Redesigning an antibody interface with the PARP2 WGR domain

The target was the WGR domain of human poly [ADP-ribose] polymerase 2: KAHVYCEGNDVYDVMLNQTNLQFNNNKYYLIQLLEDDAQRNFSVWMRWGRVGKMGQHSLVACSGNLNKAKEIFQKKFLDKTKNNWEDREKFEKVPGKY

The starting binder was an antibody Fv: VH: QVQLVQSGAEVKKPGSSVKVSCKASGGTFSYSLISWVRQAPGQGLEYLGYILPIKGLLNYNEKFKGRVTITADKSTSTAYMELSSLRSEDTAVYYCARLPTHTTLFLDGIAVWGQGTMVTVSS VL: DVVMTQSPLSLPVTLGQPASISCRSSQSLVDDEGNTYLNWFQQRPGQSPRRLIYKVSDRDSGVPDRFSGSGSGTDFTLKISRVEAEDVGVYYCMQSDHLPYTFGQGTKLEIK

This is the structural model for those sequences.
Amino acid sequence: KAHVYCEGNDVYDVMLNQTNLQFNNNKYYLIQLLEDDAQRNFSVWMRWGRVGKMGQHSLVACSGNLNKAKEIFQKKFLDKTKNNWEDREKFEKVPGKY
Amino acid sequence: QVQLVQSGAEVKKPGSSVKVSCKASGGTFSYSLISWVRQAPGQGLEYLGYILPIKGLLNYNEKFKGRVTITADKSTSTAYMELSSLRSEDTAVYYCARLPTHTTLFLDGIAVWGQGTMVTVSS
Amino acid sequence: DVVMTQSPLSLPVTLGQPASISCRSSQSLVDDEGNTYLNWFQQRPGQSPRRLIYKVSDRDSGVPDRFSGSGSGTDFTLKISRVEAEDVGVYYCMQSDHLPYTFGQGTKLEIK
């Protein structure tokens, strides 16, 4: 098994939602950086779809390369929200994005 | 290099169960989405379900209404598919496959299939 | 369940000539992120299936470039630019957008 990677106060686990009933949008995008329980292997787990549906998923294996895993996680967060991960406490919603 | 080696052919009576094994070699078992597909003689392909061991993610084709159980043993890099309450129409070759469901799971995107396991259900 | 309909079901082709196989889904295969989940498989006589194409047009590693996929939404095509003897077999489309994943009925390619 694997667990969500944490580093100090940084928990690499985010559930992005986009809900707009006028446009019939009720969808999610989950991003997690995972570390194996038994070995120092890292991966980035992504899952997305409409709320309540199983949806689609992607798993990117990064082996022992934590920096690569962080890069993938942070880039996906930026791509889906137009916000930098490091600035997430100052999150600003962008129209058409999560 | 990933190879999937399945257990041998089985002859079963109606009402019994069969458990087919699928041993992966070459590493990355926990990160592989292992699918099960069957093919009745002279027929096309039918999807049964999948397991992704690292997340414990499971899916089953509802057509089988709980007759299919898919499991994985990380210590032996082996996936299992068990089909219960066997009927004659369950006679088929059962395949396991590592099918990348999305483009970025592995660098080369290779889909790997086991050799198939013939399961014959007859009186 | 999403129904995948292939045509033709039997495809005799002269060696060296192009071949084209059509696949239509009963529902759009585009997810909420704009990805399209249509796959093509080849099964040579007596062998396990082999994936050729995923996400409509992306070739798997080791698949010759004479194989190409195209299409959108619900209508998809597999093309072989020049059929070779080794291409004999049955070709299946498969959707992986809606559970359960489903296959087309198959297209048997033969050299005439």
């Amino acid at each position: 098994k694997a667990h969500v990677y944490c580093e100090g106060n940084d928990v690499y686990d985010v559930m992005l939602n986009q809900t707009n009933l006028q446009f019939n949008n009720n969808k999610y995008y989950l991003i997690q950086l995972l570390e194996d329980d038994a070995q120092r292997n890292f991966s980035v787990w992504m899952r997305w779809g409409r709320v309540g549906k199983m949806g689609q998923h992607s798993l990117v294996a990064c082996s022992g390369n934590l920096n690569k895993a962080k890069e993938i996680f942070q880039k996906k967060f930026l791509d889906k929200t137009k916000n930098n991960w490091e600035d997430r406490e100052k999150f600003e919603k962008v129209p058409g994005k999560y | 290099q990933v190879q999937l080696v399945q257990s041998g052919a089985e002859v079963k009576k109606p009402g019994s169960s069969v458990k087919v094994s699928c041993k992966a070699s070459g590493g990355t078992f926990s990160y592989s989405l292992i699918s099960w597909v069957r093919q009745a003689p002279g027929q096309g392909l039918e999807y049964l379900g999948y397991i992704l061991p690292i997340k414990g993610l499971l899916n089953y084709n509802e057509k089988f209404k709980g007759r299919v159980t898919i499991t994985a043993d990380k210590s032996t890099s082996t996936a299992y598919m068990e089909l219960s309450s066997l009927r004659s129409e369950d006679t088929a070759v059962y395949y396991c496959a590592r099918l990348p469901t999305h483009t970025t799971l592995f660098l080369d995107g290779i889909a790997v299939w086991g050799q198939g396991t013939m399961v014959t259900v007859s009186s | 369940d999403v129904v995948m309909t292939q045509s033709p079901l039997s495809l005799p082709v002269t060696l060296g000539q192009p071949a084209s196989i059509s696949c239509r889904s009963s529902q759009s295969l585009v997810d909420d992120e704009g990805n399209t989940y249509l796959n093509w498989f080849q099964q040579r006589p007596g062998q396990s299936p082999r994936r050729l194409i995923y996400k409509v047009s992306d070739r798997d590693s080791g698949v010759p470039d004479r194989f190409s996929g195209s299409g959108s939404g619900t209508d998809f095509t597999l093309k072989i630019s020049r059929v070779e003897a080794e291409d004999v077999g049955v070709y299946y489309c498969m959707q992986s957008d809606h559970l359960p994943y489903t296959f087309g009925q198959g297209t048997k390619l033969e050299i005439k």

The site centered on the target's strands. Heavy-chain loops covered target Trp45, His57 and Leu59, while light-chain loops met target Trp48, Gln56 and a basic patch of Lys27, Arg50 and Lys80. Numbering runs sequentially along each chain, rather than by an antibody scheme. All structures were computer models, and effects on binding were predicted from them, not measured.

The first mutant was light-chain Asp32Tyr + Glu33Met. Asp32 had formed a salt bridge with target Arg50, and Glu33 with target Lys27 and Lys80. It ranked far worse than the start and was discarded. No reliable pose emerged, but removing negative charge opposite a basic patch was a plausible cause.

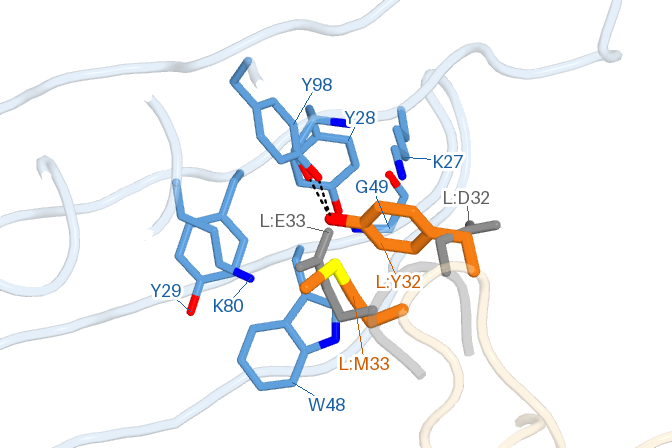
Light-chain Asp32Tyr + Glu33Met near target Lys27, Trp48 and Lys80, with old side chains gray, new ones orange and target residues blue. In every panel, a dashed line is a polar contact in that particular model; some don't hold up in repeat predictions, and the text doesn't count them.

Next came heavy-chain Pro53Tyr + Lys55Asp + Leu57Glu. Pro53 had no steady contact, Lys55 hydrogen-bonded to target Gln32, and both Lys55 and Leu57 lay against target Trp45. This mutant ranked worse, leaving the start in place. It could not be positioned with confidence; carboxylates may have been poor neighbors for the tryptophan ring.

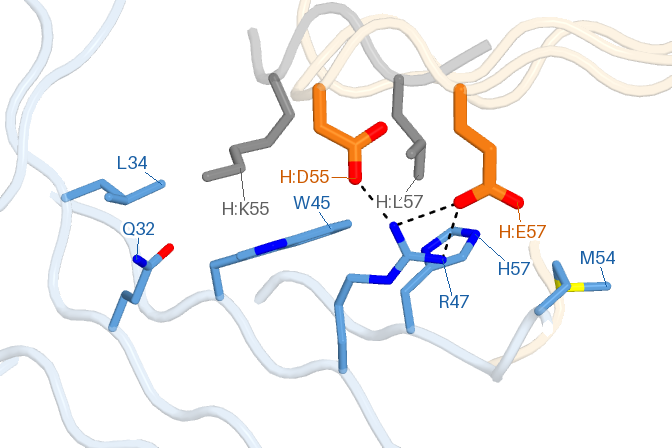
Heavy-chain Lys55Asp + Leu57Glu near target Gln32, Trp45 and His57.

Heavy-chain Lys55Leu + light-chain Tyr37Trp changed the same lysine and a tyrosine resting on target Gln56. The pair ranked better and became the best design so far. Leu55 gave up the hydrogen bond but stayed against target Trp45, and Trp37 kept the Gln56 contact. Light-chain Asp32 gained contacts with target Gly49 and the Arg50 backbone, although some heavy-chain packing was lost. Either the nonpolar leucine or the broader ring could have improved the fit.

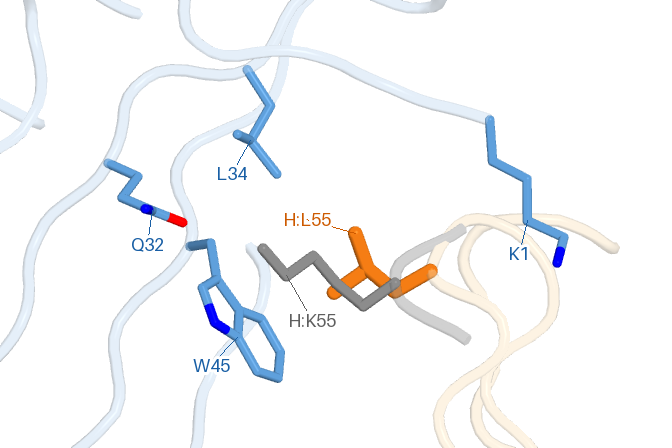
Heavy-chain Lys55Leu near target Gln32, Leu34 and Trp45.

In heavy-chain Ile54Met + Thr101Asp + light-chain Glu33Gly, the isoleucine had touched target Ala2 and the threonine had no regular partner. The glutamate had lain among target Tyr29, Trp48 and Tyr98, paired with Lys80. The mutant ranked far worse and was dropped. Its pose was uncertain, but glycine could supply neither the glutamate's charge nor its packing, a likely contributor.

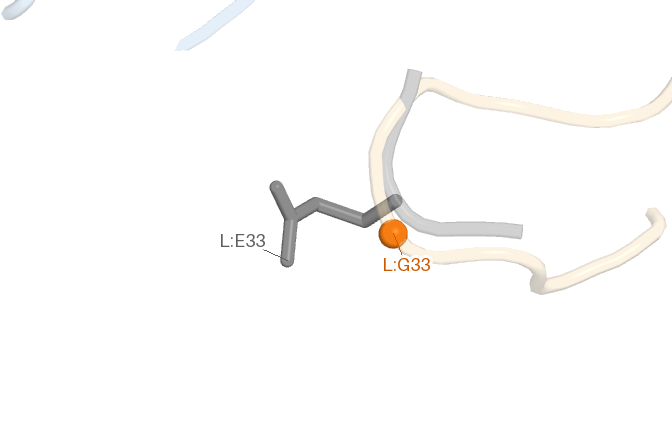
Light-chain Glu33Gly, with the old binder laid onto the new pose and no target residue near enough to draw.

Heavy-chain Phe106Glu + light-chain Ser96Thr + Leu99Trp followed. Phe106 had only grazed target Ser63, the Ser96 backbone bonded to target Gln56, and Leu99 touched target Met54. Ranking better, this became the best design so far. Glu106 formed a salt bridge with Lys68 on a target helix, while Thr96 and Trp99 preserved the earlier contacts. The charge pair offered a likely explanation, though its share could not be separated.

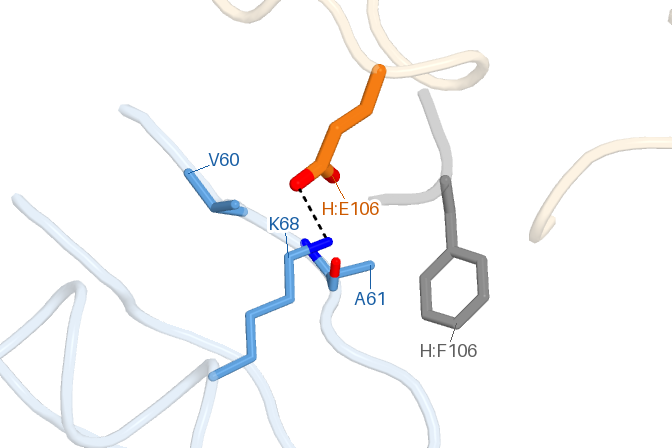
Heavy-chain Phe106Glu near target Val60, Ala61 and Lys68, with the old binder laid onto the new pose.

Heavy-chain Leu107Asn + Ile110Thr + light-chain Asp97Lys replaced heavy-chain residues without steady contacts and an aspartate that brushed target Gln56. The ranking was essentially unchanged, and the mutant was not kept. Asn107 hydrogen-bonded to the target backbone at Leu59 and Ala61, and the Lys97 backbone to target Gln56. Loss of the salt bridge between light-chain Asp32 and target Arg50 may have offset these gains.

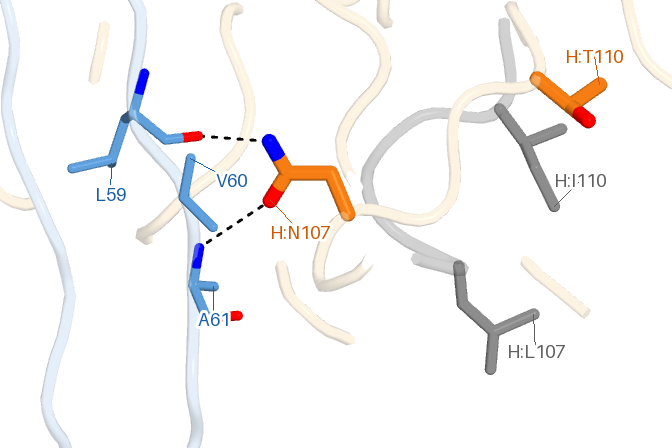
Heavy-chain Leu107Asn + Ile110Thr near target Leu59 to Ala61, with the old binder laid onto the new pose.

Heavy-chain Pro100Leu + Gly109Asn + light-chain Asp97Lys combined the same aspartate replacement with changes at other positions lacking steady contacts. It ranked about level with the best design so far, which stayed. The Lys97 backbone again bonded to target Gln56, heavy-chain His102 traded target Ser58 for Gln56 and His57, and heavy-chain Glu106 lost its salt bridge. Gains and losses apparently balanced.

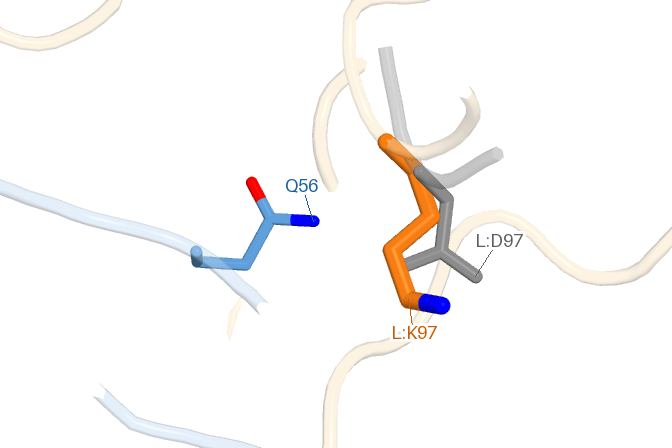
Light-chain Asp97Lys beside target Gln56.

The next mutant was heavy-chain Tyr50Leu + light-chain Glu33Trp + Trp37Gln. Tyr50 had skimmed target Met54 and His57, Glu33 paired with target Lys27 and Lys80, and Trp37 covered target Gln56. It ranked far worse and was rejected. No dependable pose was found, but a bulky, neutral tryptophan probably suited the glutamate's site poorly.

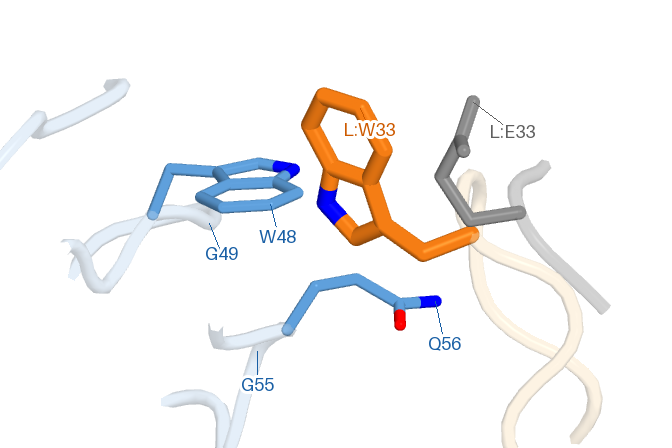
Light-chain Glu33Trp with target Trp48, Gly49 and Gln56, the old binder laid onto the new pose.

Heavy-chain Tyr31Ser + Glu106Trp + light-chain Asp31Gln spanned the site. Tyr31 had hydrogen-bonded to target Asp36 and lain against Ser43, Leu59 and Ala61; Glu106 paired with target Lys68; and Asp31 bonded to target Trp48. The result ranked far worse and was set aside. The pose shifted, Ser31 and Gln31 made only glancing contacts, and Trp106 rested on target Ala61. Losing several polar anchors together probably explained the decline.

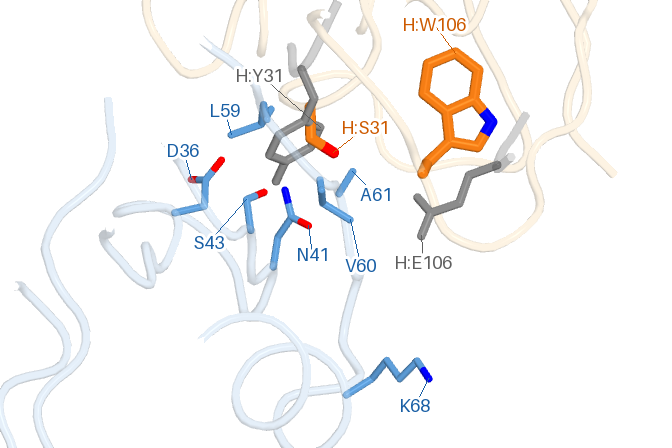
Heavy-chain Tyr31Ser + Glu106Trp near target Asp36, Leu59, Ala61 and Lys68.

Heavy-chain Glu106Phe + light-chain Trp37Tyr + Thr96Ser restored starting residues where the glutamate met target Lys68 and the others met target Gln56. This mutant ranked worse and was not adopted. Tyr37 and Ser96 kept their Gln56 contacts, while Phe106 lay along target Ser58, Leu59 and Val60. That packing may not have compensated for the lost charge or the smaller light-chain side chains.

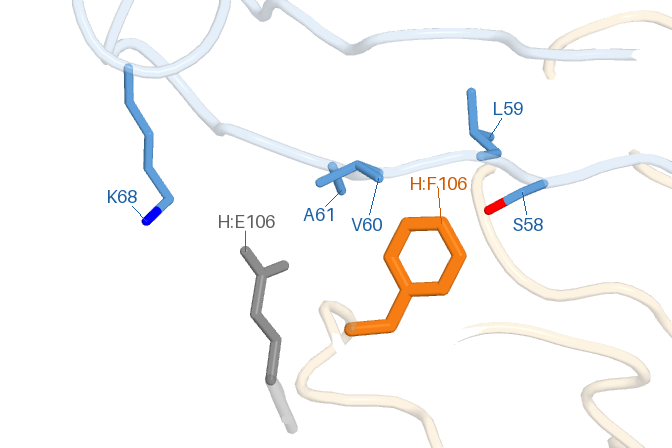
Heavy-chain Glu106Phe near target Ser58, Leu59, Val60 and Lys68.

Heavy-chain Pro100Leu + Ile110Thr + light-chain Asp97Lys regrouped earlier mutations. Of the old residues, only the aspartate had even a marginal contact, with target Gln56. The combination ranked slightly better and became the best design so far. The Lys97 backbone bonded to Gln56 and light-chain Trp37 reached target Trp48, although heavy-chain Glu106 lost its salt bridge. Leu100 and Thr110 made no steady contacts, and Lys97 had already appeared in neutral mutants, so the contacts did not clearly explain the gain.

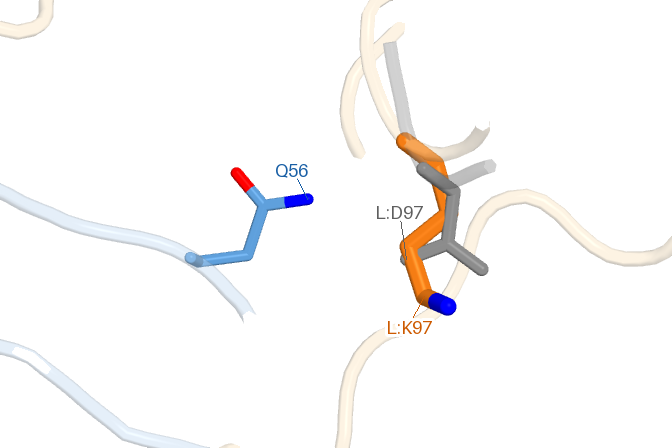
Light-chain Asp97Lys beside target Gln56.

Light-chain Asp32Tyr + Glu33Met was then tried on this background. Asp32 had hydrogen-bonded to target Lys27 and Arg50, while Glu33 bridged target Lys27 and Lys80 and bonded to Tyr98. The pair ranked far worse and was discarded. Tyr32 packed broadly and hydrogen-bonded to target Tyr28 and Tyr98, and Met33 lay against target Tyr29, Trp48 and Lys80. Neutral contacts seemed unable to replace the salt bridges.

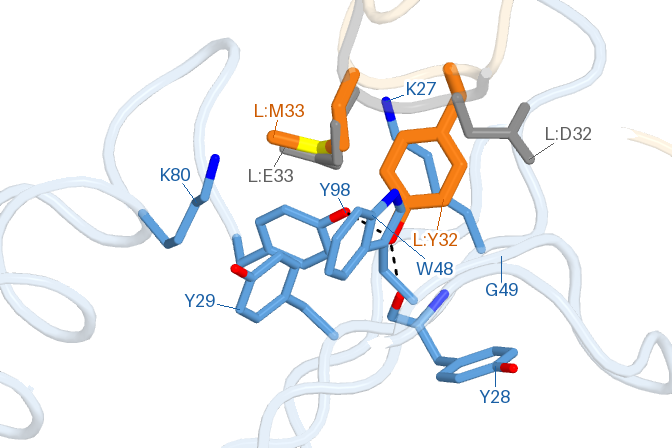
Light-chain Asp32Tyr + Glu33Met near target Lys27, Tyr29, Trp48, Lys80 and Tyr98.

Heavy-chain Tyr31Lys + Leu33Tyr + Thr104Met came next. Tyr31 had bonded to target Asp36 and Asn41, Leu33 touched target His57, and Thr104 paired backbone to backbone with target Leu59 and Ala61. The ranking hardly moved, so nothing was carried forward. Lys31 formed a salt bridge with Asp36, Tyr33 hydrogen-bonded to His57, and Met104 retained the Leu59 bond. Losses, including the bridge from light-chain Glu33 to target Lys27, may have canceled any benefit.

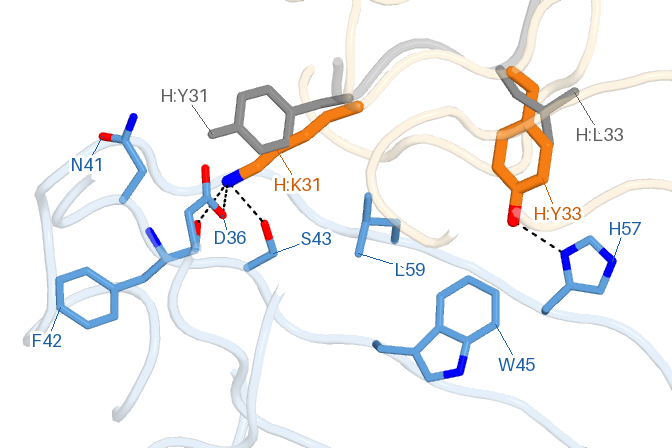
Heavy-chain Tyr31Lys + Leu33Tyr near target Asp36, Ser43 and His57.

In heavy-chain Leu33Thr + Leu57Ser + Glu106Ile, both leucines had rested on target His57, and the glutamate on target Ala61, Cys62 and Lys68. The mutant ranked worse and was dropped. Ile106 gained a backbone bond to Ala61, but Thr33 and Ser57 had no steady contacts, suggesting that these shorter, polar side chains could not cover the histidine.

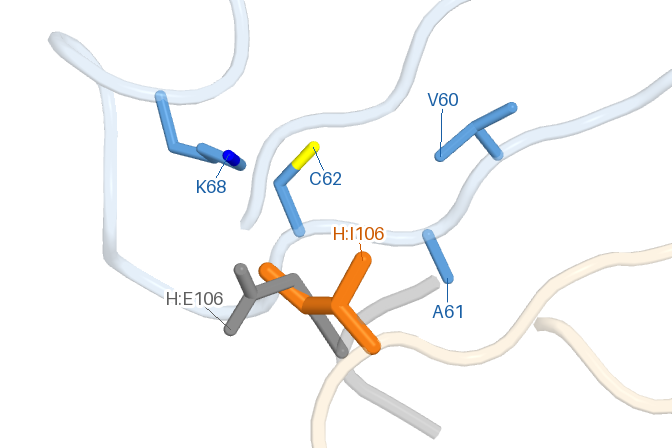
Heavy-chain Glu106Ile near target Ala61, Cys62 and Lys68.

Heavy-chain Leu55Met + Leu105Lys + light-chain Asp32Tyr altered leucines touching target Trp45 and Val60, respectively, and the aspartate beside target Lys27 and Arg50. It ranked worse than the best design so far, which was retained. Met55 added target Leu34 and Tyr32 still met Arg50, but Lys105 lost Val60. Placing charge beside a nonpolar residue, or removing it from the basic patch, could have been responsible.

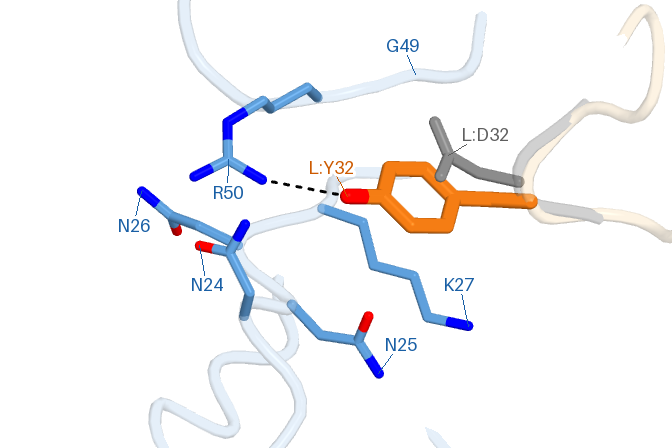
Light-chain Asp32Tyr near target Lys27, Gly49 and Arg50.

Another mutant carried heavy-chain Asn59Ile + Leu105Phe + light-chain Glu33Asp. Asn59 had grazed target Met54, Leu105 touched target Val60, and Glu33 bridged target Lys27 and Lys80. This set ranked worse and was not kept. Ile59 settled against Met54 and Phe105 against target Val60 and Lys68. Asp33 retained target Lys80 and Trp48 but lost Lys27, Tyr29 and Tyr98, suggesting that reach mattered as well as charge.

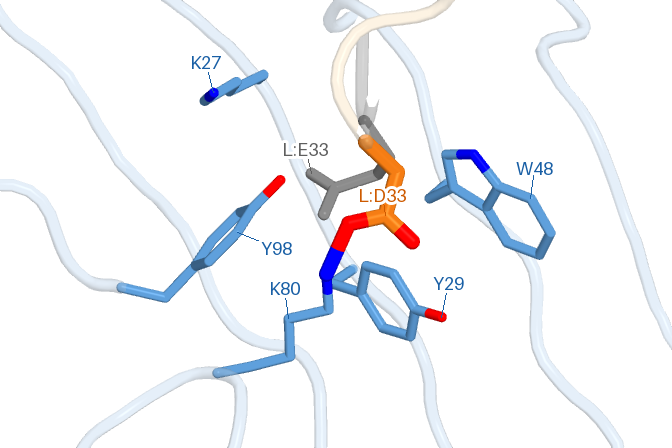
Light-chain Glu33Asp near target Lys27, Trp48, Lys80 and Tyr98.

Heavy-chain Leu55Ile + Glu106Phe + light-chain Glu33Asp changed residues touching target Trp45, Lys68 and the basic patch, respectively. The mutant ranked far worse and was rejected. With no reliable pose, the cause remained uncertain, although the shorter acid may have compounded the effects of the heavy-chain mutations.

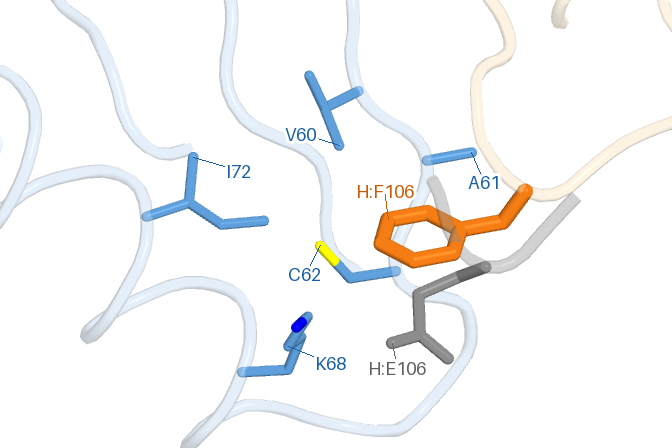
Heavy-chain Glu106Phe near target Val60, Cys62, Lys68 and Ile72.

The best design overall carried heavy-chain Lys55Leu + Pro100Leu + Phe106Glu + Ile110Thr and light-chain Tyr37Trp + Ser96Thr + Asp97Lys + Leu99Trp. It ranked far better than the start, and its interface was predicted with moderate confidence.

Its sequence was: VH: QVQLVQSGAEVKKPGSSVKVSCKASGGTFSYSLISWVRQAPGQGLEYLGYILPILGLLNYNEKFKGRVTITADKSTSTAYMELSSLRSEDTAVYYCARLLTHTTLELDGTAVWGQGTMVTVSS VL: DVVMTQSPLSLPVTLGQPASISCRSSQSLVDDEGNTWLNWFQQRPGQSPRRLIYKVSDRDSGVPDRFSGSGSGTDFTLKISRVEAEDVGVYYCMQTKHWPYTFGQGTKLEIK

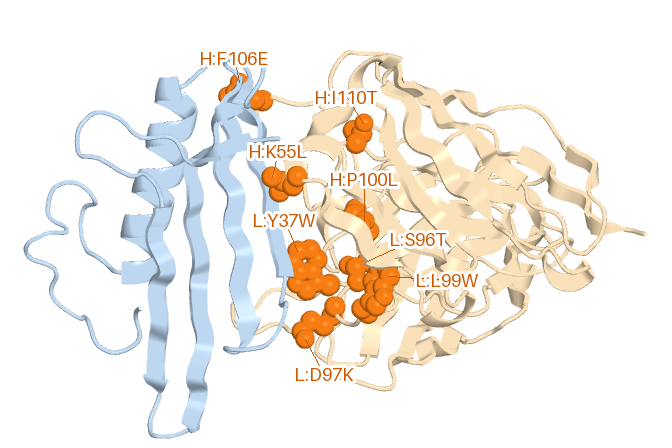
The final complex, with the target pale blue, the binder pale orange and side chains differing from the start as orange spheres.

The predictions most consistently favored an acidic light-chain loop, with Asp31 at target Trp48, Asp32 beside target Arg50, and especially Glu33, long enough to reach target Lys27, Lys80 and Tyr98. Every mutant replacing that glutamate ranked worse, even with aspartate. Nearby, they favored an aromatic residue at light-chain 37, with tryptophan in the best design, while light-chain 96 and 97 held target Gln56 through their backbones.

On the heavy chain, the predictions favored leucine-like packing from position 55 onto target Trp45, from 33 and 57 onto target His57, and from 105 onto target Val60. Heavy-chain 31 suited a long hydrogen-bond donor directed at target Asp36, and heavy-chain 106 suited glutamate near target Lys68, even without a persistent salt bridge. The backbones of heavy-chain 102 and 104 paired with the target strand at Leu59 and Ala61. The models argued against neutralizing or shortening the light-chain acids, placing acids beside target Trp45, and shrinking the side chains over target His57. Because mutations always came in groups, each positional preference remained an inference.